Interviewer: How does a small protein grip a stretch of beta strands and loops that mixes aromatic rings, charged side chains and backbone groups able to hydrogen bond? That is the problem posed by this (S)-ureidoglycine aminohydrolase cupin domain-containing protein from Burkholderiaceae.

The target sequence is: MSDMNASITTPSISRERAPVGIEHTTADWETWHCDSNTFKHRYVPGATFYVVRGRARLTFAHGEQLDIEAGDFVSIGDGAQAMWEISAPIETRYTYHEHRGTATGA

The starting minibinder, 63 residues long, is: GPSPFLFPGLTRRQTERLFRATLRAYERAIREGESEEALREFAEVLESIYRWYLENFAGEEAQ

Modelled complex:
């Protein structure tokens, strides 16, 4: 068993429907808007975002692909590199993963 | 190299925020003794954000 702490070779990626109350939870987050566009972004650090409106496809360099749309709540871990293909003007509320231990918001 | 911007259309302030968030992550990686490869990645991303910032906002300071 070679547990060398090399477990961060594949960034964590999650997408789920935003929970009830998401508008309140994300009220103070930064807002981003983008019309149809294609671009790449490397997540250093990672980010979490709520899709307020729009639609896009994210293709990650490690092979995973996500289709995202209004109502989605997405988290992308450190080190991920994604190509964004925005197919309908998108707006998100986002926050960066700035870990200072487990006590977030402290 | 790869573009560091998830969000083409960020304002100057938002780009500065991205830089600071990445810098804090880099400083933490140093303190926690992450690998030389990981530290290089942080440094490359920071340089990319800074270069993009200069290309897009440095000429706008005297408006």
């Amino acid at each position: 068993m070679s547990d060398m702490n090399a477990s961060i070779t594949t960034p964590s990626i999650s997408r789920e429907r935003a929970p009830v109350g998401i508008e309140h939870t994300t009220a103070d987050w930064e807002t981003w808007h983008c019309d149809s566009n294609t671009f790449k972004h490397r997540y250093v650090p990672g980010a979490t975002f709520y899709v307020v409106r729009g639609r896009a496809r994210l293709t990650f360099a490690h092979g995973e692909q996500l289709d995202i749309e209004a109502g989605d709540f997405v988290s992308i871990g450190d080190g991920a590199q994604a190509m964004w293909e925005i197919s309908a003007p998108i707006e998100t509320r986002y926050t960066y993963h700035e870990h200072r231990g487990t006590a977030t918001g402290a | 190299g790869p573009s560091p911007f998830l969000f083409p259309g960020l304002t100057r302030r938002q780009t500065e925020r991205l830089f600071r968030a990445t810098l804090r992550a880099y400083e933490r990686a140093i303190r926690e003794g992450e690998s030389e490869e990981a530290l290089r990645e942080f440094a490359e991303v920071l340089e990319s954000i800074y270069r993009w910032y200069l290309e897009n906002f440095a000429g706008e300071e005297a408006q």

Designer: Every structure and outcome here is computed, and none is backed by an experiment. Each design is compared with the running best, initially the starting sequence.

Interviewer: What does V45Y do in the binder's second helix?

Designer: The start has no reliable placement on the target, so the valine's contacts are unknown. The design ranks worse. Its placement is also uncertain, leaving no contacts to explain the result.

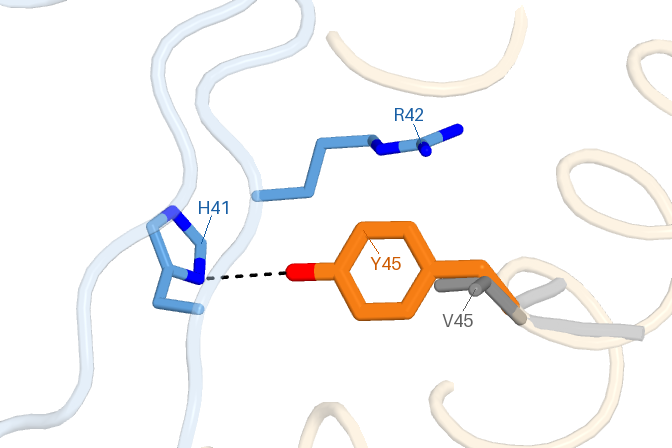
V45Y near target H41 and R42, with the old side chain gray, the new one orange and target residues blue. These views use one predicted model apiece and draw its polar contacts as dashes; the discussion ignores those that don't recur across predictions.

Interviewer: And A21G, in the first helix?

Designer: The alanine's partners are likewise unknown. Predicted binding is weaker. The placement stays unresolved, though glycine's flexibility may cost helix stability.

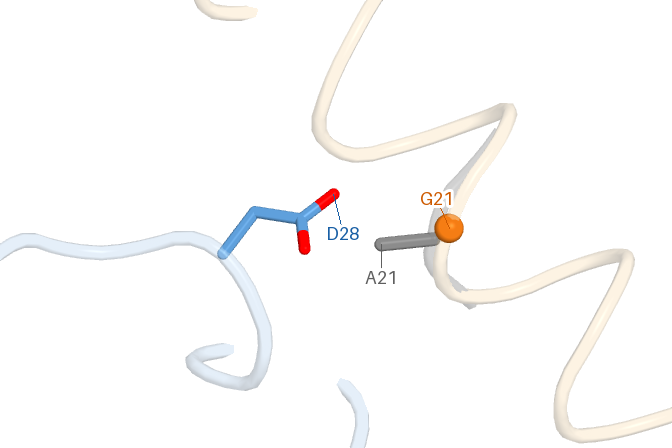
A21G shown with target D28.

Interviewer: What about F5Y, in the opening loop?

Designer: The phenylalanine has no contacts to go on either. Predicted affinity increases, making this the running best. The binder now has a credible position, with its Y5 against target R42. Tyrosine's polar ring may suit that charged neighbor.

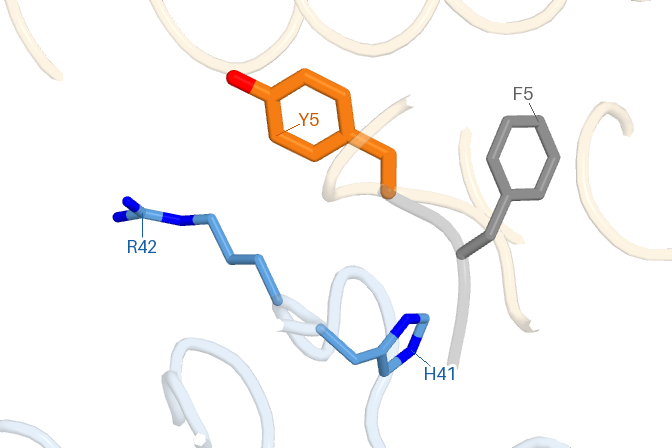
F5Y beside target H41 and R42.

Interviewer: How does P8H fare in the same loop?

Designer: The proline rests against target C34 and F39, and its backbone hydrogen bonds to target W32. Histidine ranks far worse. The complex becomes uncertain, perhaps because proline's rigid ring shapes the loop for those contacts.

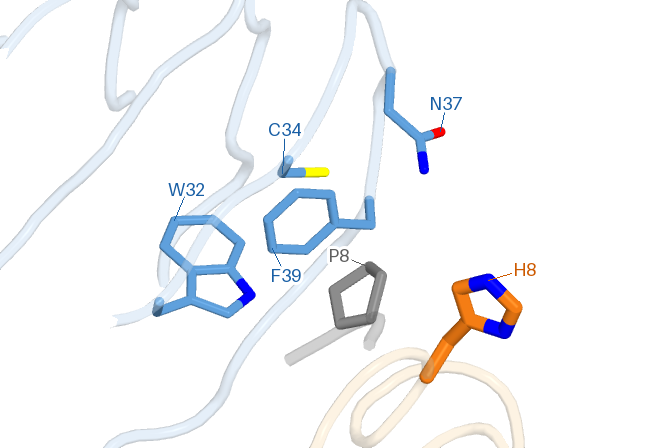
P8H among target W32, C34, N37 and F39.

Interviewer: And P8K?

Designer: It replaces the same proline beside target W32, C34 and F39, and the calculation disfavors it. No dependable placement emerges. A flexible lysine probably cannot stand in for the compact ring.

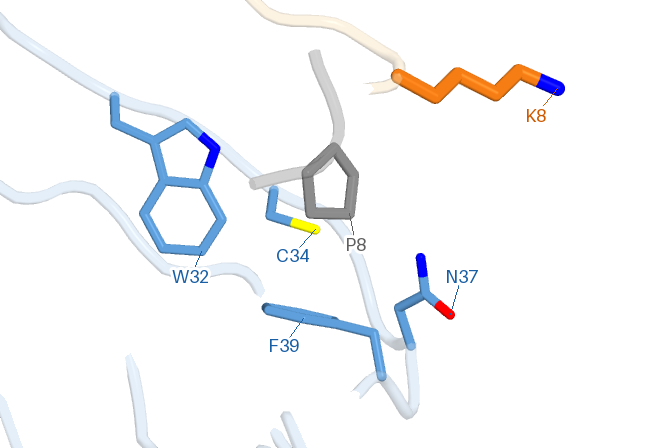
P8K among target W32, C34, N37 and F39.

Interviewer: What happens with L6H, also in the loop?

Designer: The leucine only grazes target H41. Predicted binding is about the same, so leucine stays. The histidine's backbone hydrogen bonds to target K40 and H41, and binder Y5 gains contacts with target K40 and Q81. However, binder F7 loses its packing against target W32, F39 and Y43, so gains and losses may cancel.

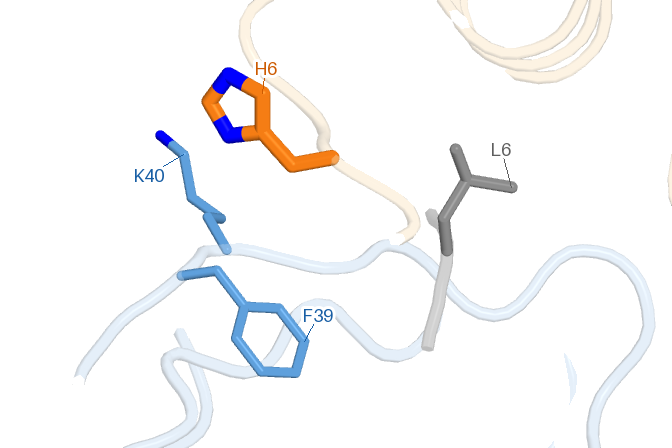
L6H beside target F39 and K40.

Interviewer: What about P8Y?

Designer: This swaps the proline lying against target C34 and F39 for an aromatic ring. Predicted affinity decreases sharply. The binder cannot be placed reliably, suggesting that a larger ring is no substitute for proline's shape.

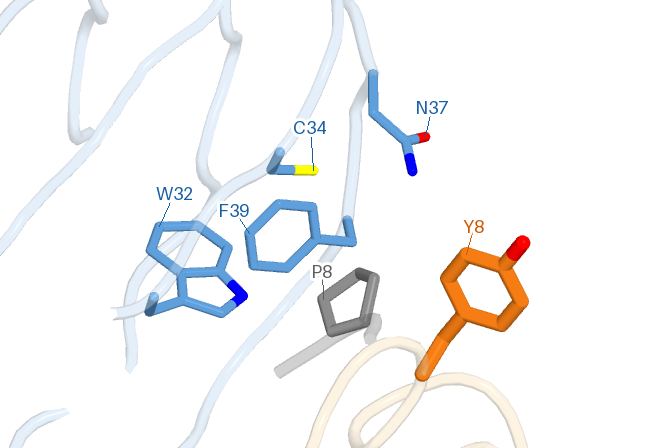
P8Y among target W32, C34, N37 and F39.

Interviewer: And P4S, earlier in the loop?

Designer: That proline makes a backbone-to-backbone hydrogen bond with target R42. Serine is predicted to destabilize the complex, and the placement becomes doubtful. Serine could make the same bond, so proline may help by holding the backbone in position.

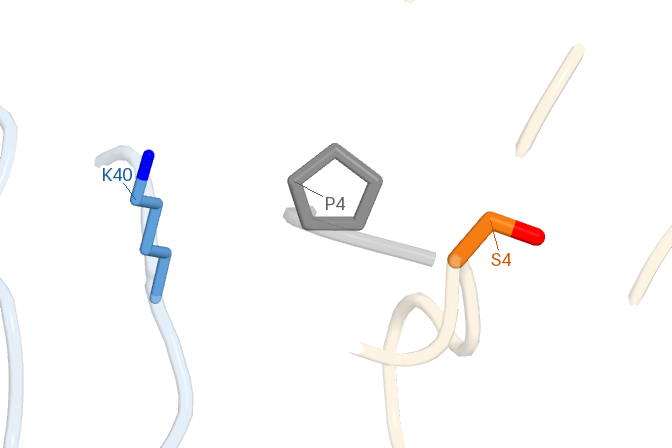
P4S near target K40.

Interviewer: What does R28E do in the first helix?

Designer: The arginine forms a salt bridge with target D78. Reversing its charge ranks better and is carried forward with F5Y. The glutamate lies against target H99 and hydrogen bonds to the backbone of target R100. Binder R24, A25 and E27 gain contacts along that loop, while binder A21 and R24 let go of target E98. The closer fit to the loop may outweigh the lost salt bridges.

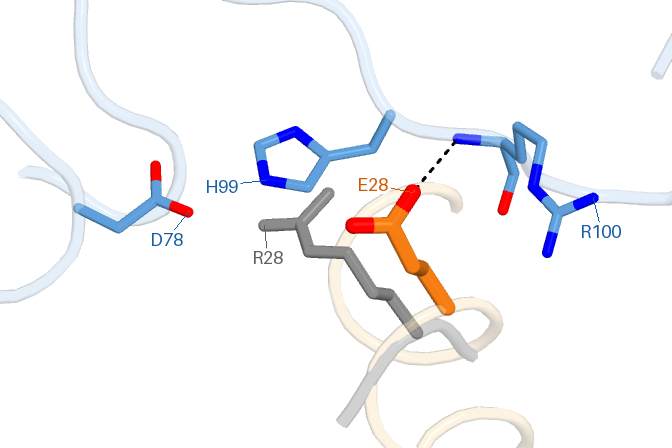
R28E with target D78, H99 and R100.

Interviewer: How about Q14W, near the start of that helix?

Designer: The glutamine hydrogen bonds to target E30 and the backbone of target T31. Predicted binding is much weaker, with no trustworthy placement. Tryptophan probably cannot reproduce the bonds of the slender amide.

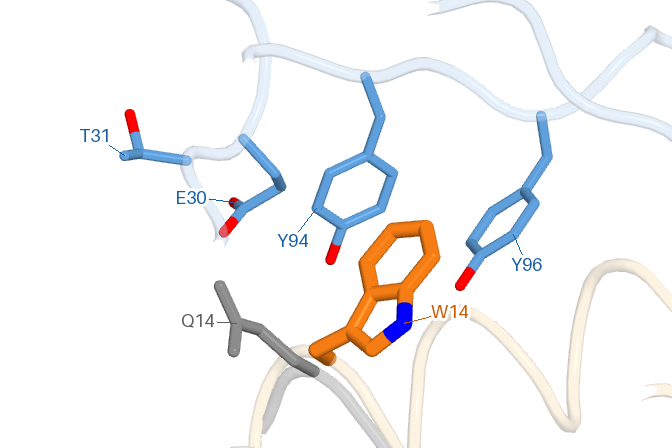
Q14W among target E30, T31, Y94 and Y96.

Interviewer: And V45D, in the second helix?

Designer: In the running best, the valine sits against target R42 and V44. Aspartate is strongly disfavored, and its contacts are unresolved. Since tyrosine also ranks worse, a small nonpolar side chain seems preferred, despite the positive charge nearby.

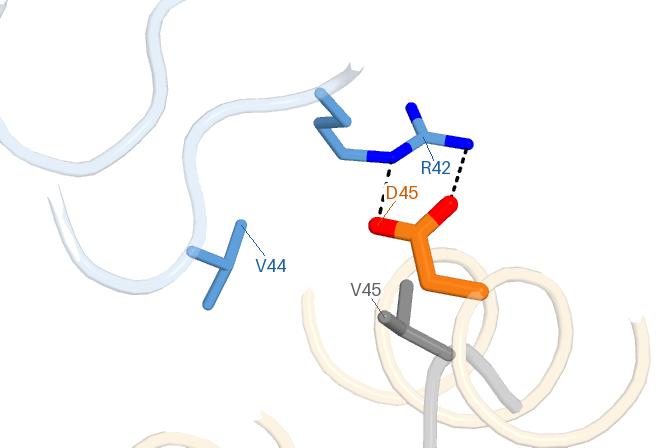
V45D beside target R42 and V44.

Interviewer: What comes of T22W, in the first helix?

Designer: The threonine touches target V44 and hydrogen bonds to its backbone. The change is predicted to destabilize the complex greatly. The binder loses its defined position, plausibly because a bulky ring replaces a closely fitted hydroxyl.

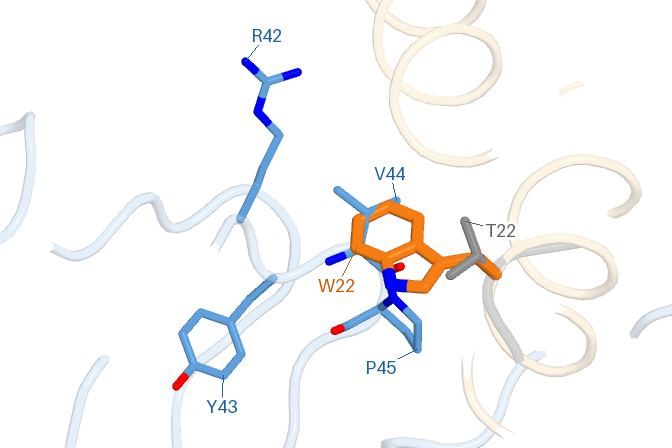
T22W beside target R42, Y43, V44 and P45.

Interviewer: What about L10Y, in the loop before that helix?

Designer: The leucine makes only glancing contact with target W32 and Y94. Predicted affinity increases greatly, and the change joins F5Y and R28E in the running best. Tyrosine packs against both rings and hydrogen bonds to target Y96, so it likely fills an underused aromatic patch. Binder P4 gains backbone hydrogen bonds to target H41 and R42, and binder Y5 reaches target V44, although binder Q14 loses its bond to target E30.

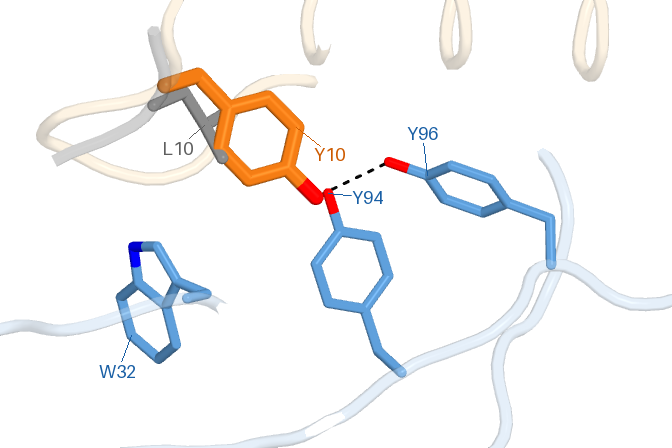
L10Y among target W32, Y94 and Y96.

Interviewer: And T22Y?

Designer: The threonine still touches target V44 and bonds to its backbone. Tyrosine ranks far worse and leaves the complex uncertain. As with tryptophan, bulk is a likely cause, and this hydroxyl would sit much farther from the helix.

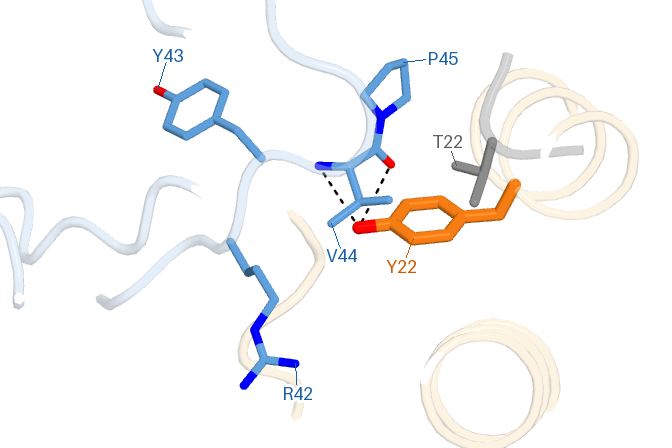
T22Y beside target R42, Y43, V44 and P45.

Interviewer: How does P8Q fare in the loop?

Designer: The proline retains its contacts with target W32, C34 and F39. With glutamine, predicted binding is far weaker and no clear placement remains. Such varied replacements all ranking worse points to proline's own geometry.

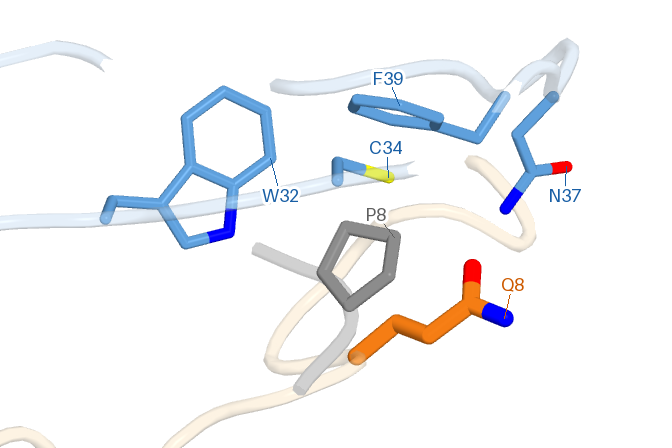
P8Q among target W32, C34, N37 and F39.

Interviewer: What does Q14V do?

Designer: The glutamine now rests against target E30 and hydrogen bonds to target Y94 and the T31 backbone. The calculation strongly disfavors valine and cannot settle the binder's position. With both smaller and larger replacements disfavored, losing the amide probably matters more than size.

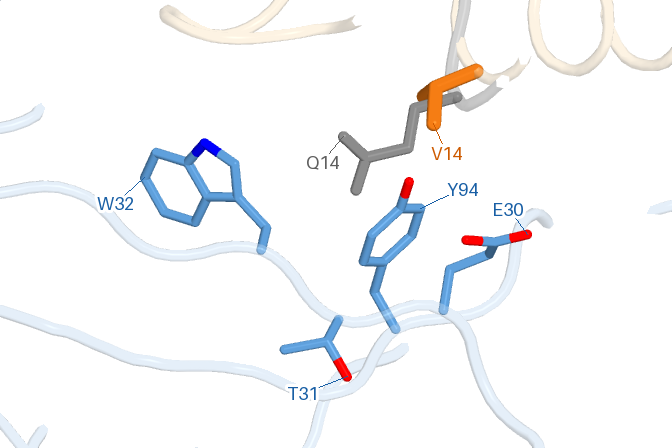
Q14V among target E30, T31, W32 and Y94.

Interviewer: And R13Y, next door?

Designer: The arginine just brushes target E30. Predicted affinity is essentially unchanged, so arginine stays. Tyrosine lies against that glutamate, but the contact apparently adds little.

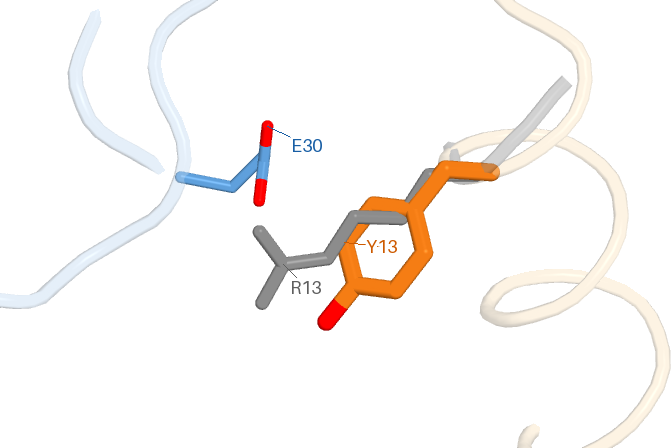
R13Y beside target E30.

Interviewer: Which design is best overall?

Designer: The one carrying F5Y, L10Y and R28E. It ranks far better than the start, and its interface is predicted with confidence.

Its sequence is: GPSPYLFPGYTRRQTERLFRATLRAYEEAIREGESEEALREFAEVLESIYRWYLENFAGEEAQ

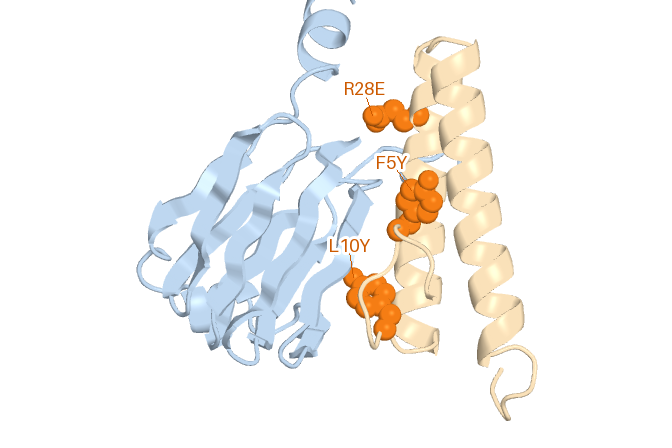
The whole final complex, with the target pale blue, the binder pale orange, and the F5Y, L10Y and R28E side chains as orange spheres.

Interviewer: So what does this target want from a binder?

Designer: The predictions favor a proline-braced, aromatic loop along the target's strands. Binder P4 and P8 supply backbone hydrogen bonds, while binder F7 nestles among target W32, F39, H41, Y43 and W84. Tyrosine is favored at binder position 5, against target R42 and V44, and especially at position 10, where it combines ring packing with a hydrogen bond.

On the binder's helices, they favor a hydrogen-bonding glutamine at 14, with a compact threonine at 22 and a nonpolar valine at 45 beside target V44. Glutamate is preferred to arginine at 28, facing target H99 and R100. Binder R17 also forms a modelled salt bridge with target E30, though no change tests it.

The predictions argue against replacing binder P4, P8 or Q14, putting glycine at 21, placing large rings at 22 or 45, or introducing aspartate at 45. Extra contacts alone, as at binder positions 6 and 13, need not strengthen predicted binding.